The target is a glycosyltransferase subfamily 4-like N-terminal domain-containing protein from an Acidobacteriota bacterium, possibly just one domain of it: MKPCVLHLVDSFHQGGTERQALQLVRLLHEAGEYRVRMACLSGEGALRYEAERLELGEIPGFPLKSFYDANAVKQLRRLVHFIRAEEIELIHTHDFYTNIFGMTAAKLARTRHEKSSPFITDWIRRA

The starting binder is a nanobody of 113 residues: QVQLQESGGGLVQPGGSLRLSCAASGTTFRFNLIGWYRQAPGKERELVASIFIFDVANYAESVEGRFTISRDNVKNTLYLQMNSLKPEDTAMYYCRDFKTDSWGQGTQVTVSS

Structure prediction before any mutation:
Amino acid sequence: MKPCVLHLVDSFHQGGTERQALQLVRLLHEAGEYRVRMACLSGEGALRYEAERLELGEIPGFPLKSFYDANAVKQLRRLVHFIRAEEIELIHTHDFYTNIFGMTAAKLARTRHEKSSPFITDWIRRA
Amino acid sequence: QVQLQESGGGLVQPGGSLRLSCAASGTTFRFNLIGWYRQAPGKERELVASIFIFDVANYAESVEGRFTISRDNVKNTLYLQMNSLKPEDTAMYYCRDFKTDSWGQGTQVTVSS
Repeated sequence: MKPCVLHLVDSFHQGGTERQALQLVRLLHEAGEYRVRMACLSGEGALRYEAERLELGEIPGFPLKSFYDANAVKQLRRLVHFIRAEEIELIHTHDFYTNIFGMTAAKLARTRHEKSSPFITDWIRRA
Repeated sequence: QVQLQESGGGLVQPGGSLRLSCAASGTTFRFNLIGWYRQAPGKERELVASIFIFDVANYAESVEGRFTISRDNVKNTLYLQMNSLKPEDTAMYYCRDFKTDSWGQGTQVTVSS
């Protein structure tokens, strides 16, 4: 079974980070070595259409306004469930806050999983 | 009123170690995203390490494997253990609480052969 990679993006607005993420996702999908999924913190942005055309499955959203409210807990639990259900082995993010959110979910997924949980590889800091 | 106070900086030889501390009042580090920044002369301030809930830590590539961020939630204090120090680690080091967007005054770290 191919390992599943999740690309977690902040949004689909046209920017260097978002376009780089989409290009990487397309190349990984076309190479066929990985099962590739996408998810987002905001479903808004002009690049959403291009992402949907890749036909990777539904792109779930995890909208956040703050790390410190009840909604953040809800979205975190939703992402943990998604990671477990899709058997995500690797999460790739492209910005700092998205990385913090993804790393937190991955750690929680590992806590309640009998087997290895996903790893966060890297993120690009726009500083 | 939030106050962050760094300490533990100093002069050290290459290969040496230092431990920075950041004591906080007016905010509680336990559930906040908090971190260490540094600023070398003539450079922009850069994130060195951050820590969030469940001890989720993040490091700049240049310090990973050498620096360790941690906190003591009882003392409400953030730490940065810096090992294998290099001259390029010379900078003013600042503590930041991301939730309140609060900064400390900084502590100077100088690594000189």

The site is largely hydrophobic. The target presents a loop bearing Phe67 and Tyr68, a helical stretch including Ala72, Val73 and Leu76, and a helical surface running from Phe96 and Tyr97 through Ile100, Met103 and Thr104 to Lys107 and Leu108. All structures and binding changes here are computed predictions, not measurements. Each mutant carries replacements in the binder and is compared with the reference, the best design so far.

Binder Ser50, in CDR2, rests against target Phe96. Would a mutant with Ser50 to Arg outcompete the starting reference?

No, it is predicted to lose by a wide margin, and it has no reliable placement on the target. A long, charged side chain probably fits poorly beside this aromatic ring.

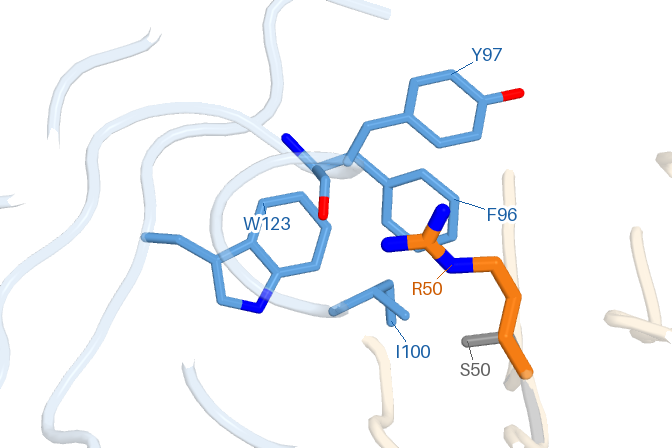
Ser50 to Arg is overlaid on the reference pose, with the old side chain gray, the new one orange, and target Phe96, Tyr97, Ile100 and Trp123 blue. In every panel, a dashed line is a polar contact in that particular model; a bond that most other predictions lack is treated as absent in the text.

The CDR2 residue Phe54 touches target Thr104 and Leu108, and its backbone hydrogen-bonds to Lys107. Is Phe54 to Gly affinity-enhancing, affinity-reducing or neutral?

Strongly affinity-reducing, by prediction, with no convincing complex. Glycine removes the ring and makes the backbone more flexible, and either change could undermine the loop's fit.

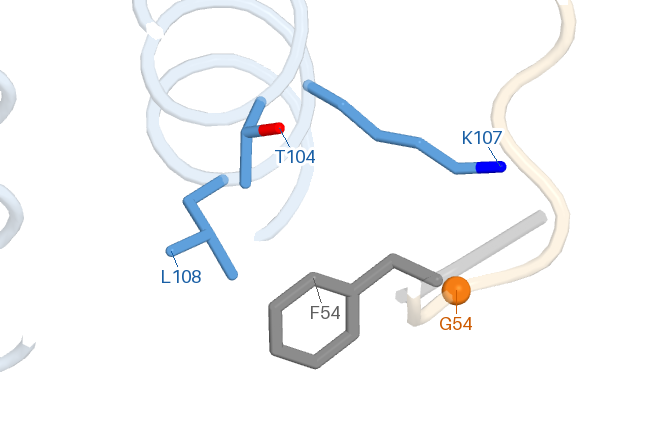
Phe54 to Gly is overlaid on the reference pose beside target Thr104, Lys107 and Leu108.

In CDR3, Lys99 lies against target Tyr68. With Lys99 to Phe, would the binder lose grip?

Yes, its predicted grip loosens greatly, and its position becomes uncertain. Lysine can lay its flexible chain along an aromatic face, an arrangement that a rigid ring may be unable to copy here.

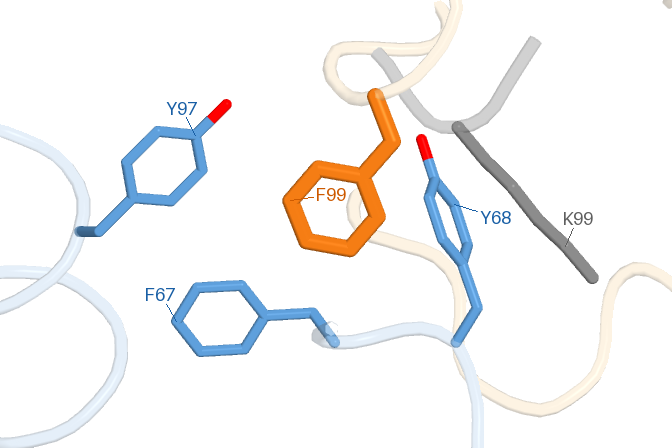
Lys99 to Phe appears with target Phe67, Tyr68 and Tyr97.

Would Ser50 to Gly, which removes the small side chain touching target Phe96, be a gain or a loss for binding?

A large predicted loss, without a dependable bound structure. Since arginine also fares badly, the position may need a small residue that still restrains the backbone.

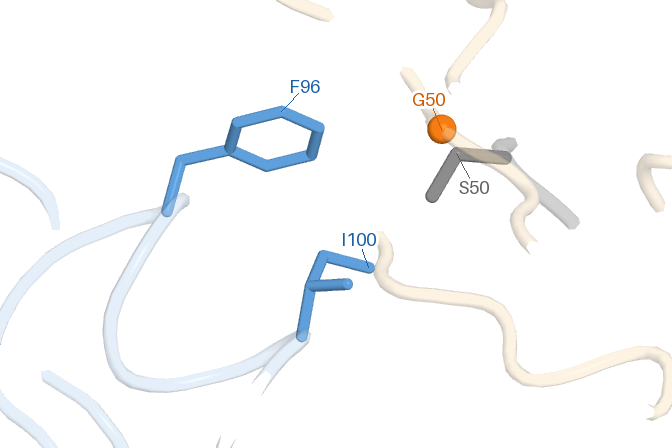
Ser50 to Gly appears with target Phe96 and Ile100.

One mutant combines Phe54 to Glu, Val56 to Trp and Phe98 to Tyr. In the reference, Phe54 meets target Thr104, Lys107 and Leu108, Val56 meets target Met103, Thr104 and Lys107, and Phe98 meets target Phe96 and Tyr97. Would it outcompete the reference?

No, it is expected to fall far behind, and no clear binding mode emerges. Charge beside a leucine, extra bulk or a new hydroxyl could each be responsible, and their effects cannot be separated.

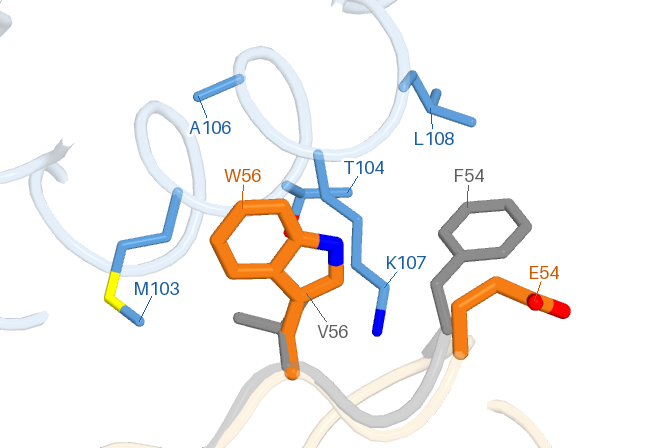
Val56 to Trp and Phe54 to Glu are overlaid on the reference pose near target Met103, Thr104, Lys107 and Leu108.

Ala57 of CDR2 only grazes target Met103. Does Ala57 to Thr enhance affinity, reduce it or leave it alone?

It reduces predicted affinity. Threonine makes no more of Met103 than alanine does, while neighboring binder Asn58 loses contact with target Ile100. The branched side chain may shift the loop.

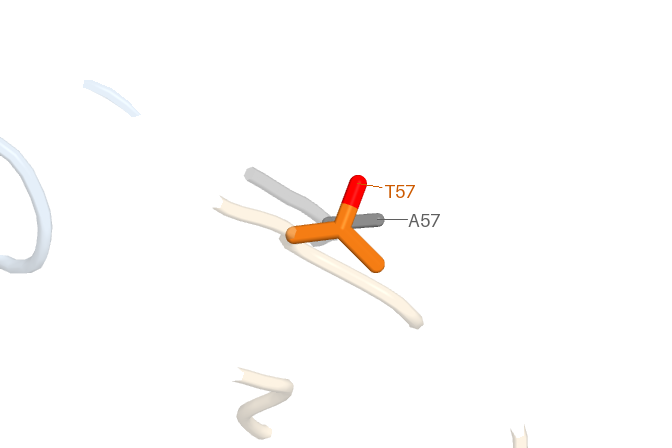
Ala57 to Thr is shown, with no target residue near enough to draw.

Leu33 of CDR1 sits among target Phe67, Phe96, Tyr97 and Ile100, with a backbone hydrogen bond to Tyr68. Would Leu33 to Ile loosen the binder's grip?

Yes, the modelled grip weakens severely, leaving no trustworthy pose. The two residues are similarly hydrophobic, so shape is the likely issue: isoleucine branches closer to the backbone.

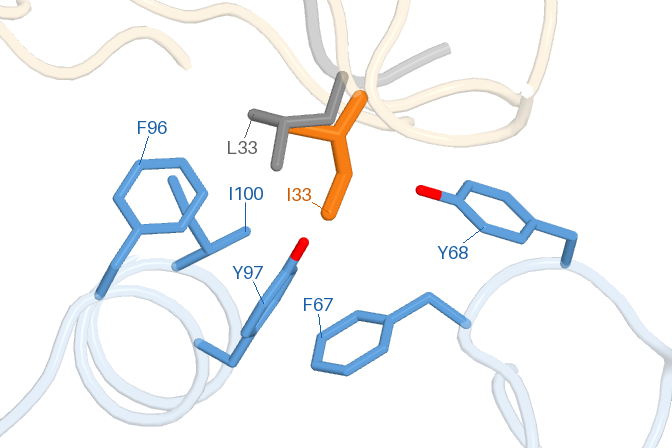
Leu33 to Ile appears among target Phe67, Tyr68, Phe96, Tyr97 and Ile100.

Phe31, also in CDR1, just brushes target Tyr68. Is Phe31 to Arg a gain or a loss?

A predicted gain, and this mutant becomes the reference. Arginine itself hardly reaches Tyr68, but binder Phe52, Ile53 and Phe54 pick up target Thr104, Leu76 and Val73, respectively. Meanwhile binder Leu33 loses its hydrogen bond, Val56 leaves target Met103, and Asn58 leaves target Ile100. The interface seems to resettle, though these exchanges do not clearly explain the gain.

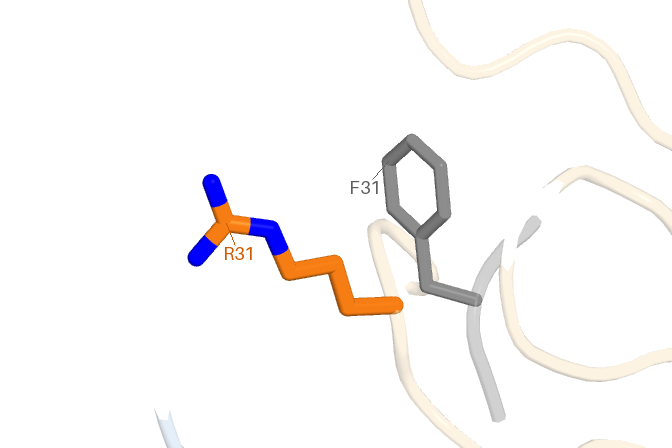
Phe31 to Arg is shown, with no target residue within drawing range.

Binder Asn58, in CDR2, now touches target Met103 and hydrogen-bonds to Lys107. Would Asn58 to Phe outcompete the reference?

Yes, it is predicted to, and the replacement is kept. The ring spans target Ile100, Met103, Thor104 and Lys107. Covering this mostly nonpolar helix face is probably worth more than the hydrogen bond it gives up.

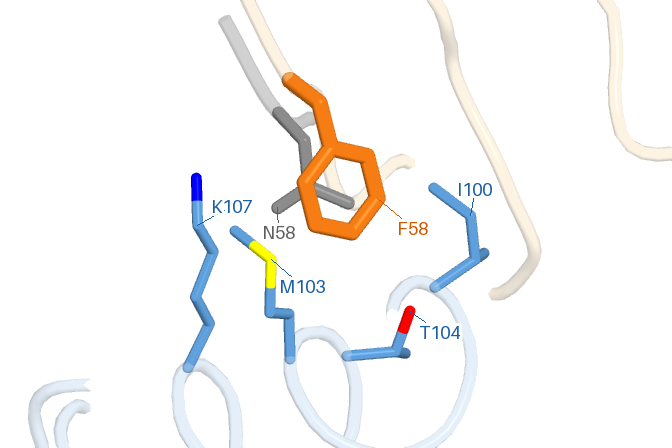
Asn58 to Phe appears with target Ile100, Met103, Thr104 and Lys107.

Asn32 in CDR1 has only a glancing contact with target Tyr68. Should Asn32 to Phe be classed as affinity-enhancing, affinity-reducing or neutral?

Sharply affinity-reducing in the prediction, which cannot place the binder with confidence. Even with so little target contact, the loop may have no room for a large ring.

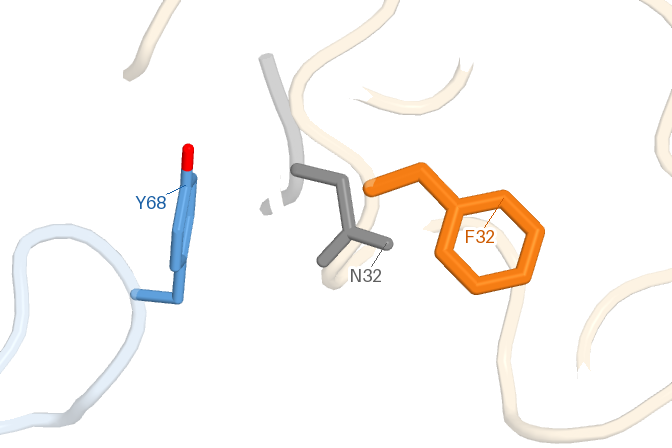
Asn32 to Phe is overlaid on the reference pose beside target Tyr68.

Ile53 in CDR2 leans on target Leu76. If Ile53 to Asp were made, would the binder lose grip?

Yes, it is expected to lose much of it, and no well-defined complex results. Pressing a carboxylate against leucine would strip away its water without offering a partner, which is the likely cost.

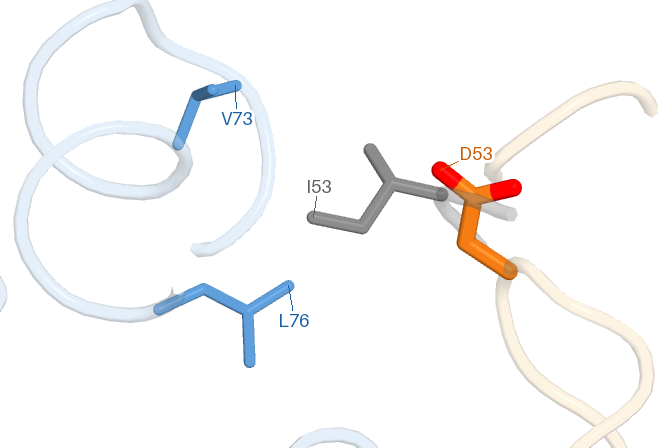
Ile53 to Asp appears with target Val73 and Leu76.

Would Asn32 to Ser, at the binder position that skims target Tyr68, be a gain or a loss?

Neither one: predicted binding is about the same, and the reference stays. Serine also skims Tyr68. Binder Arg31 gains a hydrogen bond to that residue's backbone and Ile53 reaches target Val73, while binder Leu33 loses its contact with Tyr68. These changes may cancel.

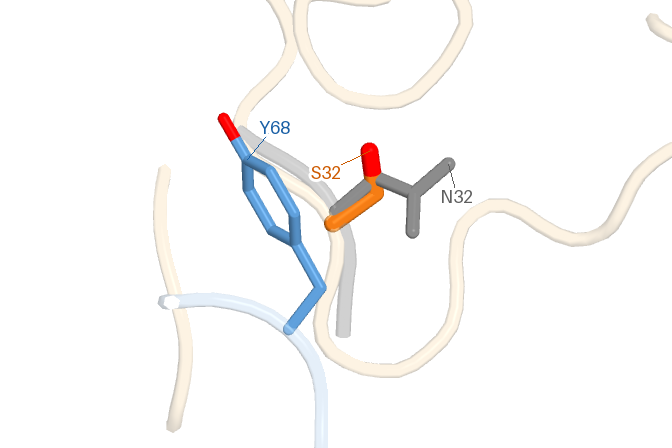
Asn32 to Ser appears beside target Tyr68.

Val56 in CDR2 now contacts target Thr104, Lys107 and Leu108. Would Val56 to Gln beat the reference to the target?

No, it is predicted to lose. Glutamine retains Thr104 and Lys107 but gives up Leu108, suggesting that a compact hydrophobic group suits this spot better than a longer, polar one.

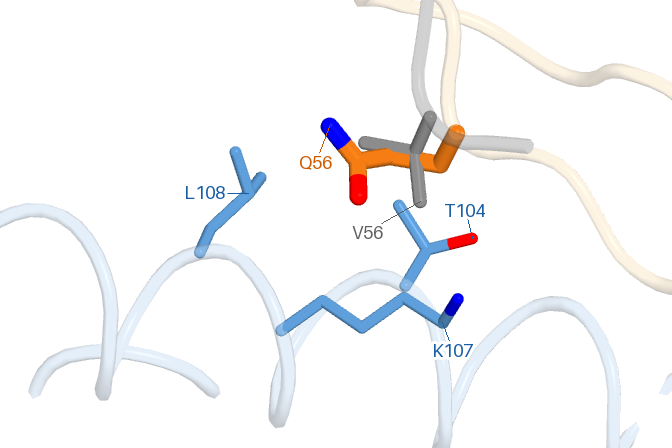
Val56 to Gln appears with target Thr104, Lys107 and Leu108.

Binder Phe54 now bridges two target helices, touching Val73 and Leu76 on one and Leu108 on the other. Does Phe54 to Met raise affinity, lower it or do neither?

It lowers computed affinity. Methionine holds only Leu108. Binder Ile53 gains target Ala72 and Val73, but framework Leu47 loses target Phe96. Together with the glycine result, this suggests that the ring's breadth matters.

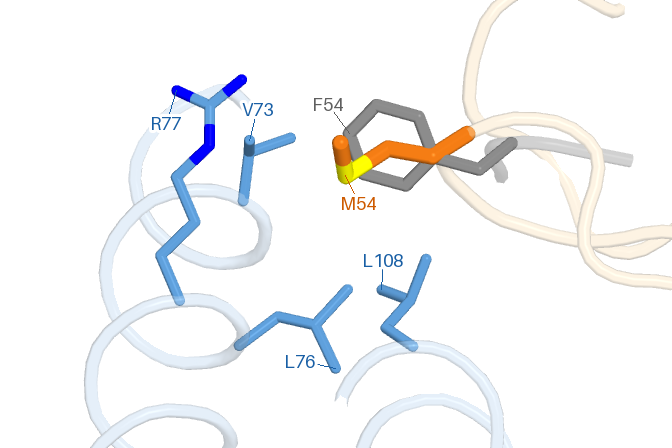
Phe54 to Met appears with target Val73, Leu76, Arg77 and Leu108.

Phe52 of CDR2 nestles against target Phe67, Tyr68, Ile100 and Thr104. Would Phe52 to Tyr cost the binder grip?

No, its predicted grip tightens, making this the reference. Tyrosine keeps those contacts, adds target Phe101 and hydrogen-bonds to the backbone of Phe67, presumably through its hydroxyl. Binder Arg31 also engages target Tyr68 and Asp69, bonding to the former's backbone, although binder Leu33 slips off Tyr68. The benefit likely comes from adding a polar anchor while preserving the ring's packing.

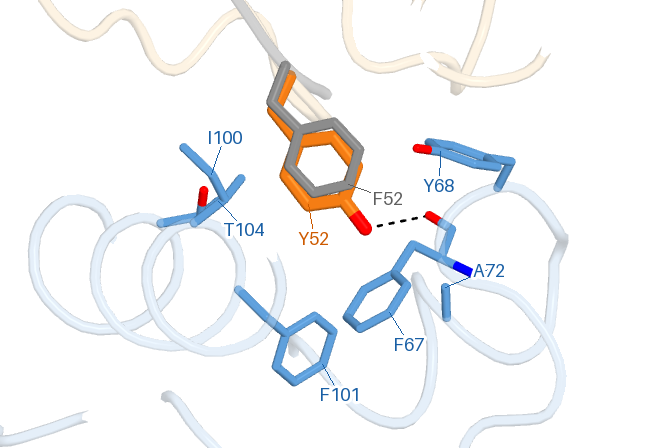
Phe52 to Tyr appears with target Phe67, Tyr68, Ile100, Phe101 and Thor104.

Binder Asn32 grazes target Tyr68, Tyr52 bonds to target Phe67, and Phe98 touches target Phe96 and Tyr97. Are Asn32 to His, Tyr52 to Phe and Phe98 to Tyr together a gain or a loss?

A heavy loss, as modelled. His32 stays marginal, Phe52 gives up the hydrogen bond and target Phe101, and Tyr98 retains only target Phe96. Binder Arg31, Leu33 and Leu47 lose packing against target Tyr68, Tyr97 and Phe96, respectively. Undoing the favorable Tyr52 probably contributes, but the other replacements' shares are unknown.

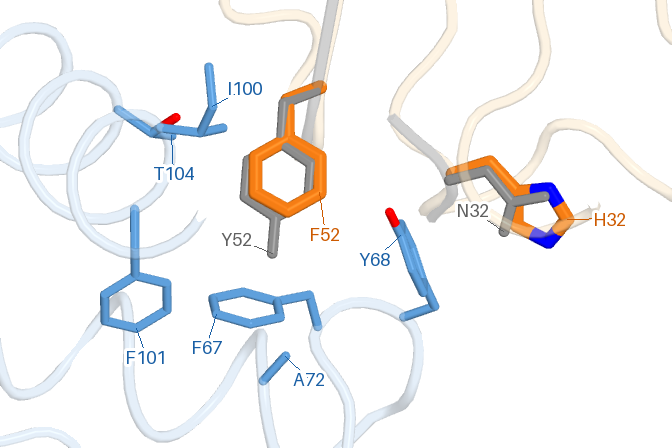
Tyr52 to Phe and Asn32 to His appear with target Phe67, Tyr68, Ile100, Phe101 and Thr104.

Binder Lys99 still rests on target Tyr68. Would Lys99 to Ile outcompete the reference?

No, it is predicted to trail badly. Isoleucine keeps the Tyr68 contact, and binder Tyr52 loses target Phe101, which hardly explains so large a drop. Since phenylalanine also does poorly, lysine's charge or flexibility may matter.

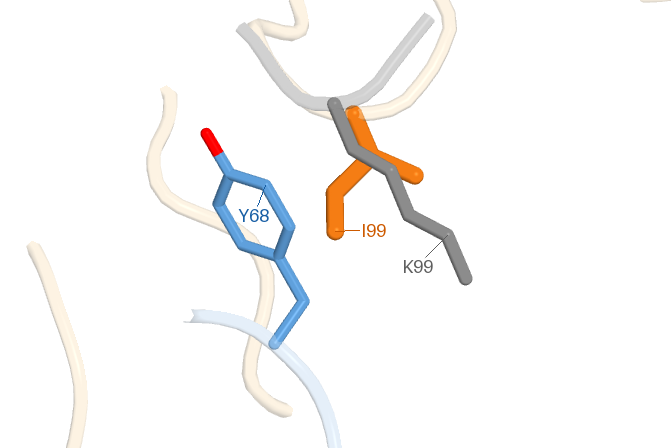
Lys99 to Ile appears beside target Tyr68.

Binder Leu33 contacts target Phe96, Tyr97 and Ile100, Ser50 now just reaches target Ile100, and Phe58 covers the target helix from Ile100 to Lys107. Is combining Leu33 to Val, Ser50 to Asp and Phe58 to Tyr affinity-enhancing, affinity-reducing or neutral?

Greatly affinity-reducing, by prediction, with no credible docked arrangement. Binder positions 33 and 50 are both sensitive in earlier mutants, but no single replacement can be blamed here.

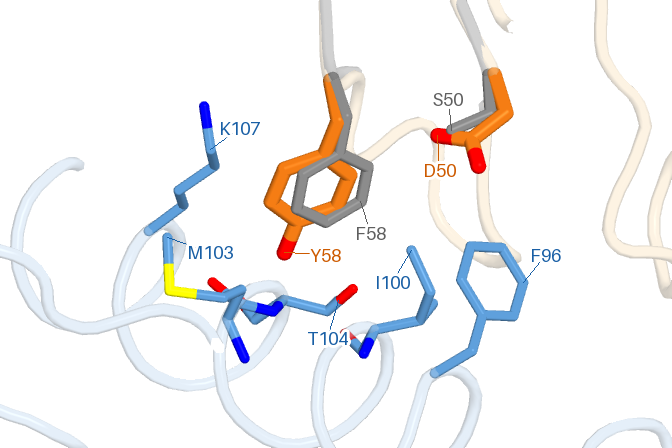
Phe58 to Tyr and Ser50 to Asp are overlaid on the reference pose near target Phe96, Ile100, Met103, Thr104 and Lys107.

Binder Asn32 brushes target Tyr68, Ile34 in CDR1 has no consistent partner, and Ile53 touches target Ala72, Val73 and Leu76. With Asn32 to Ser, Ile34 to Met and Ile53 to Leu, would the binder lose grip?

No, its grip is predicted to tighten, and all three are kept. Their contacts match those of the old residues, leaving the gain unexplained. Ser32 alone is neutral in an earlier reference, so the other two or the combination may refine the fit.

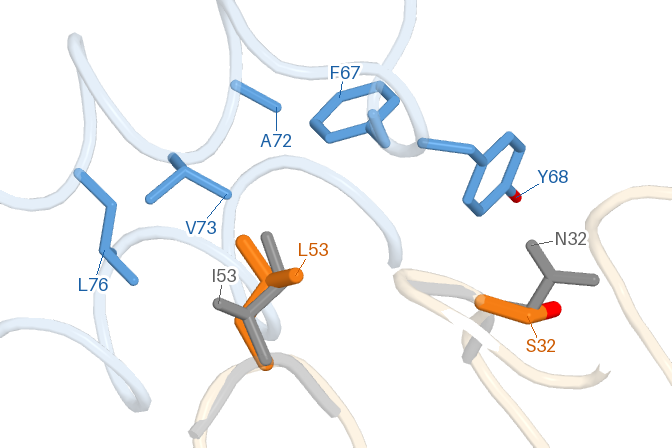
Ile53 to Leu and Asn32 to Ser appear with target Phe67, Tyr68, Ala72, Val73 and Leu76.

This mutant is the best overall, with a confidently modelled interface and predicted binding far better than the start's. It carries Phe31 to Arg, Asn32 to Ser, Ile34 to Met, Phe52 to Tyr, Ile53 to Leu and Asn58 to Phe.

Its sequence is: QVQLQESGGGLVQPGGSLRLSCAASGTTFRRSLMGWYRQAPGKERELVASIYLFDVAFYAESVEGRFTISRDNVKNTLYLQMNSLKPEDTAMYYCRDFKTDSWGQGTQVTVSS

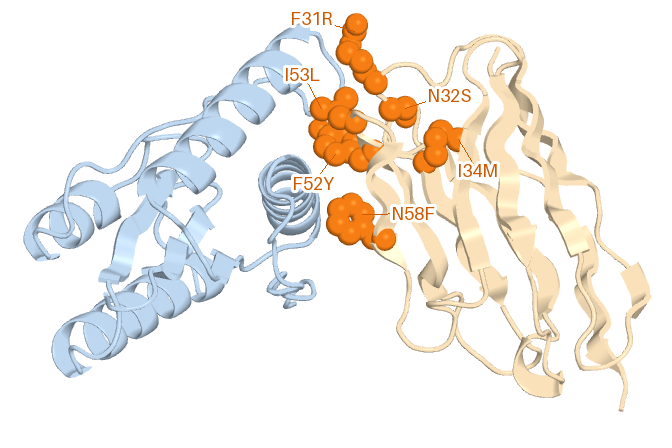
The whole final complex is shown with the target pale blue, the binder pale orange, and side chains that differ from the start as orange spheres.

The predictions favor a binder that covers this target's helices with well-shaped hydrophobic groups and hydrogen-bonds to its loop. CDR2 carries much of the interface: tyrosine at 52 to bond with the backbone of target Phe67, an aliphatic residue at 53 against target Val73 and Leu76, phenylalanine at 54 across both helices, compact valine at 56 beside target Leu108, and phenylalanine at 58 along target Ile100 to Lys107. Binder Leu33, Leu47 and Phe98 surround target Phe96, while binder Arg31 and Lys99 supply long, positively charged side chains at target Tyr68.

The predictions also favor small residues at binder positions 32, 50 and 57, with serine preferred to glycine at 50. They disfavor arginine at 50, aspartate at 53, glutamine at 56, loss of the ring at 54, branching near the backbone at 33 or 57, and hydrophobic replacements for Lys99.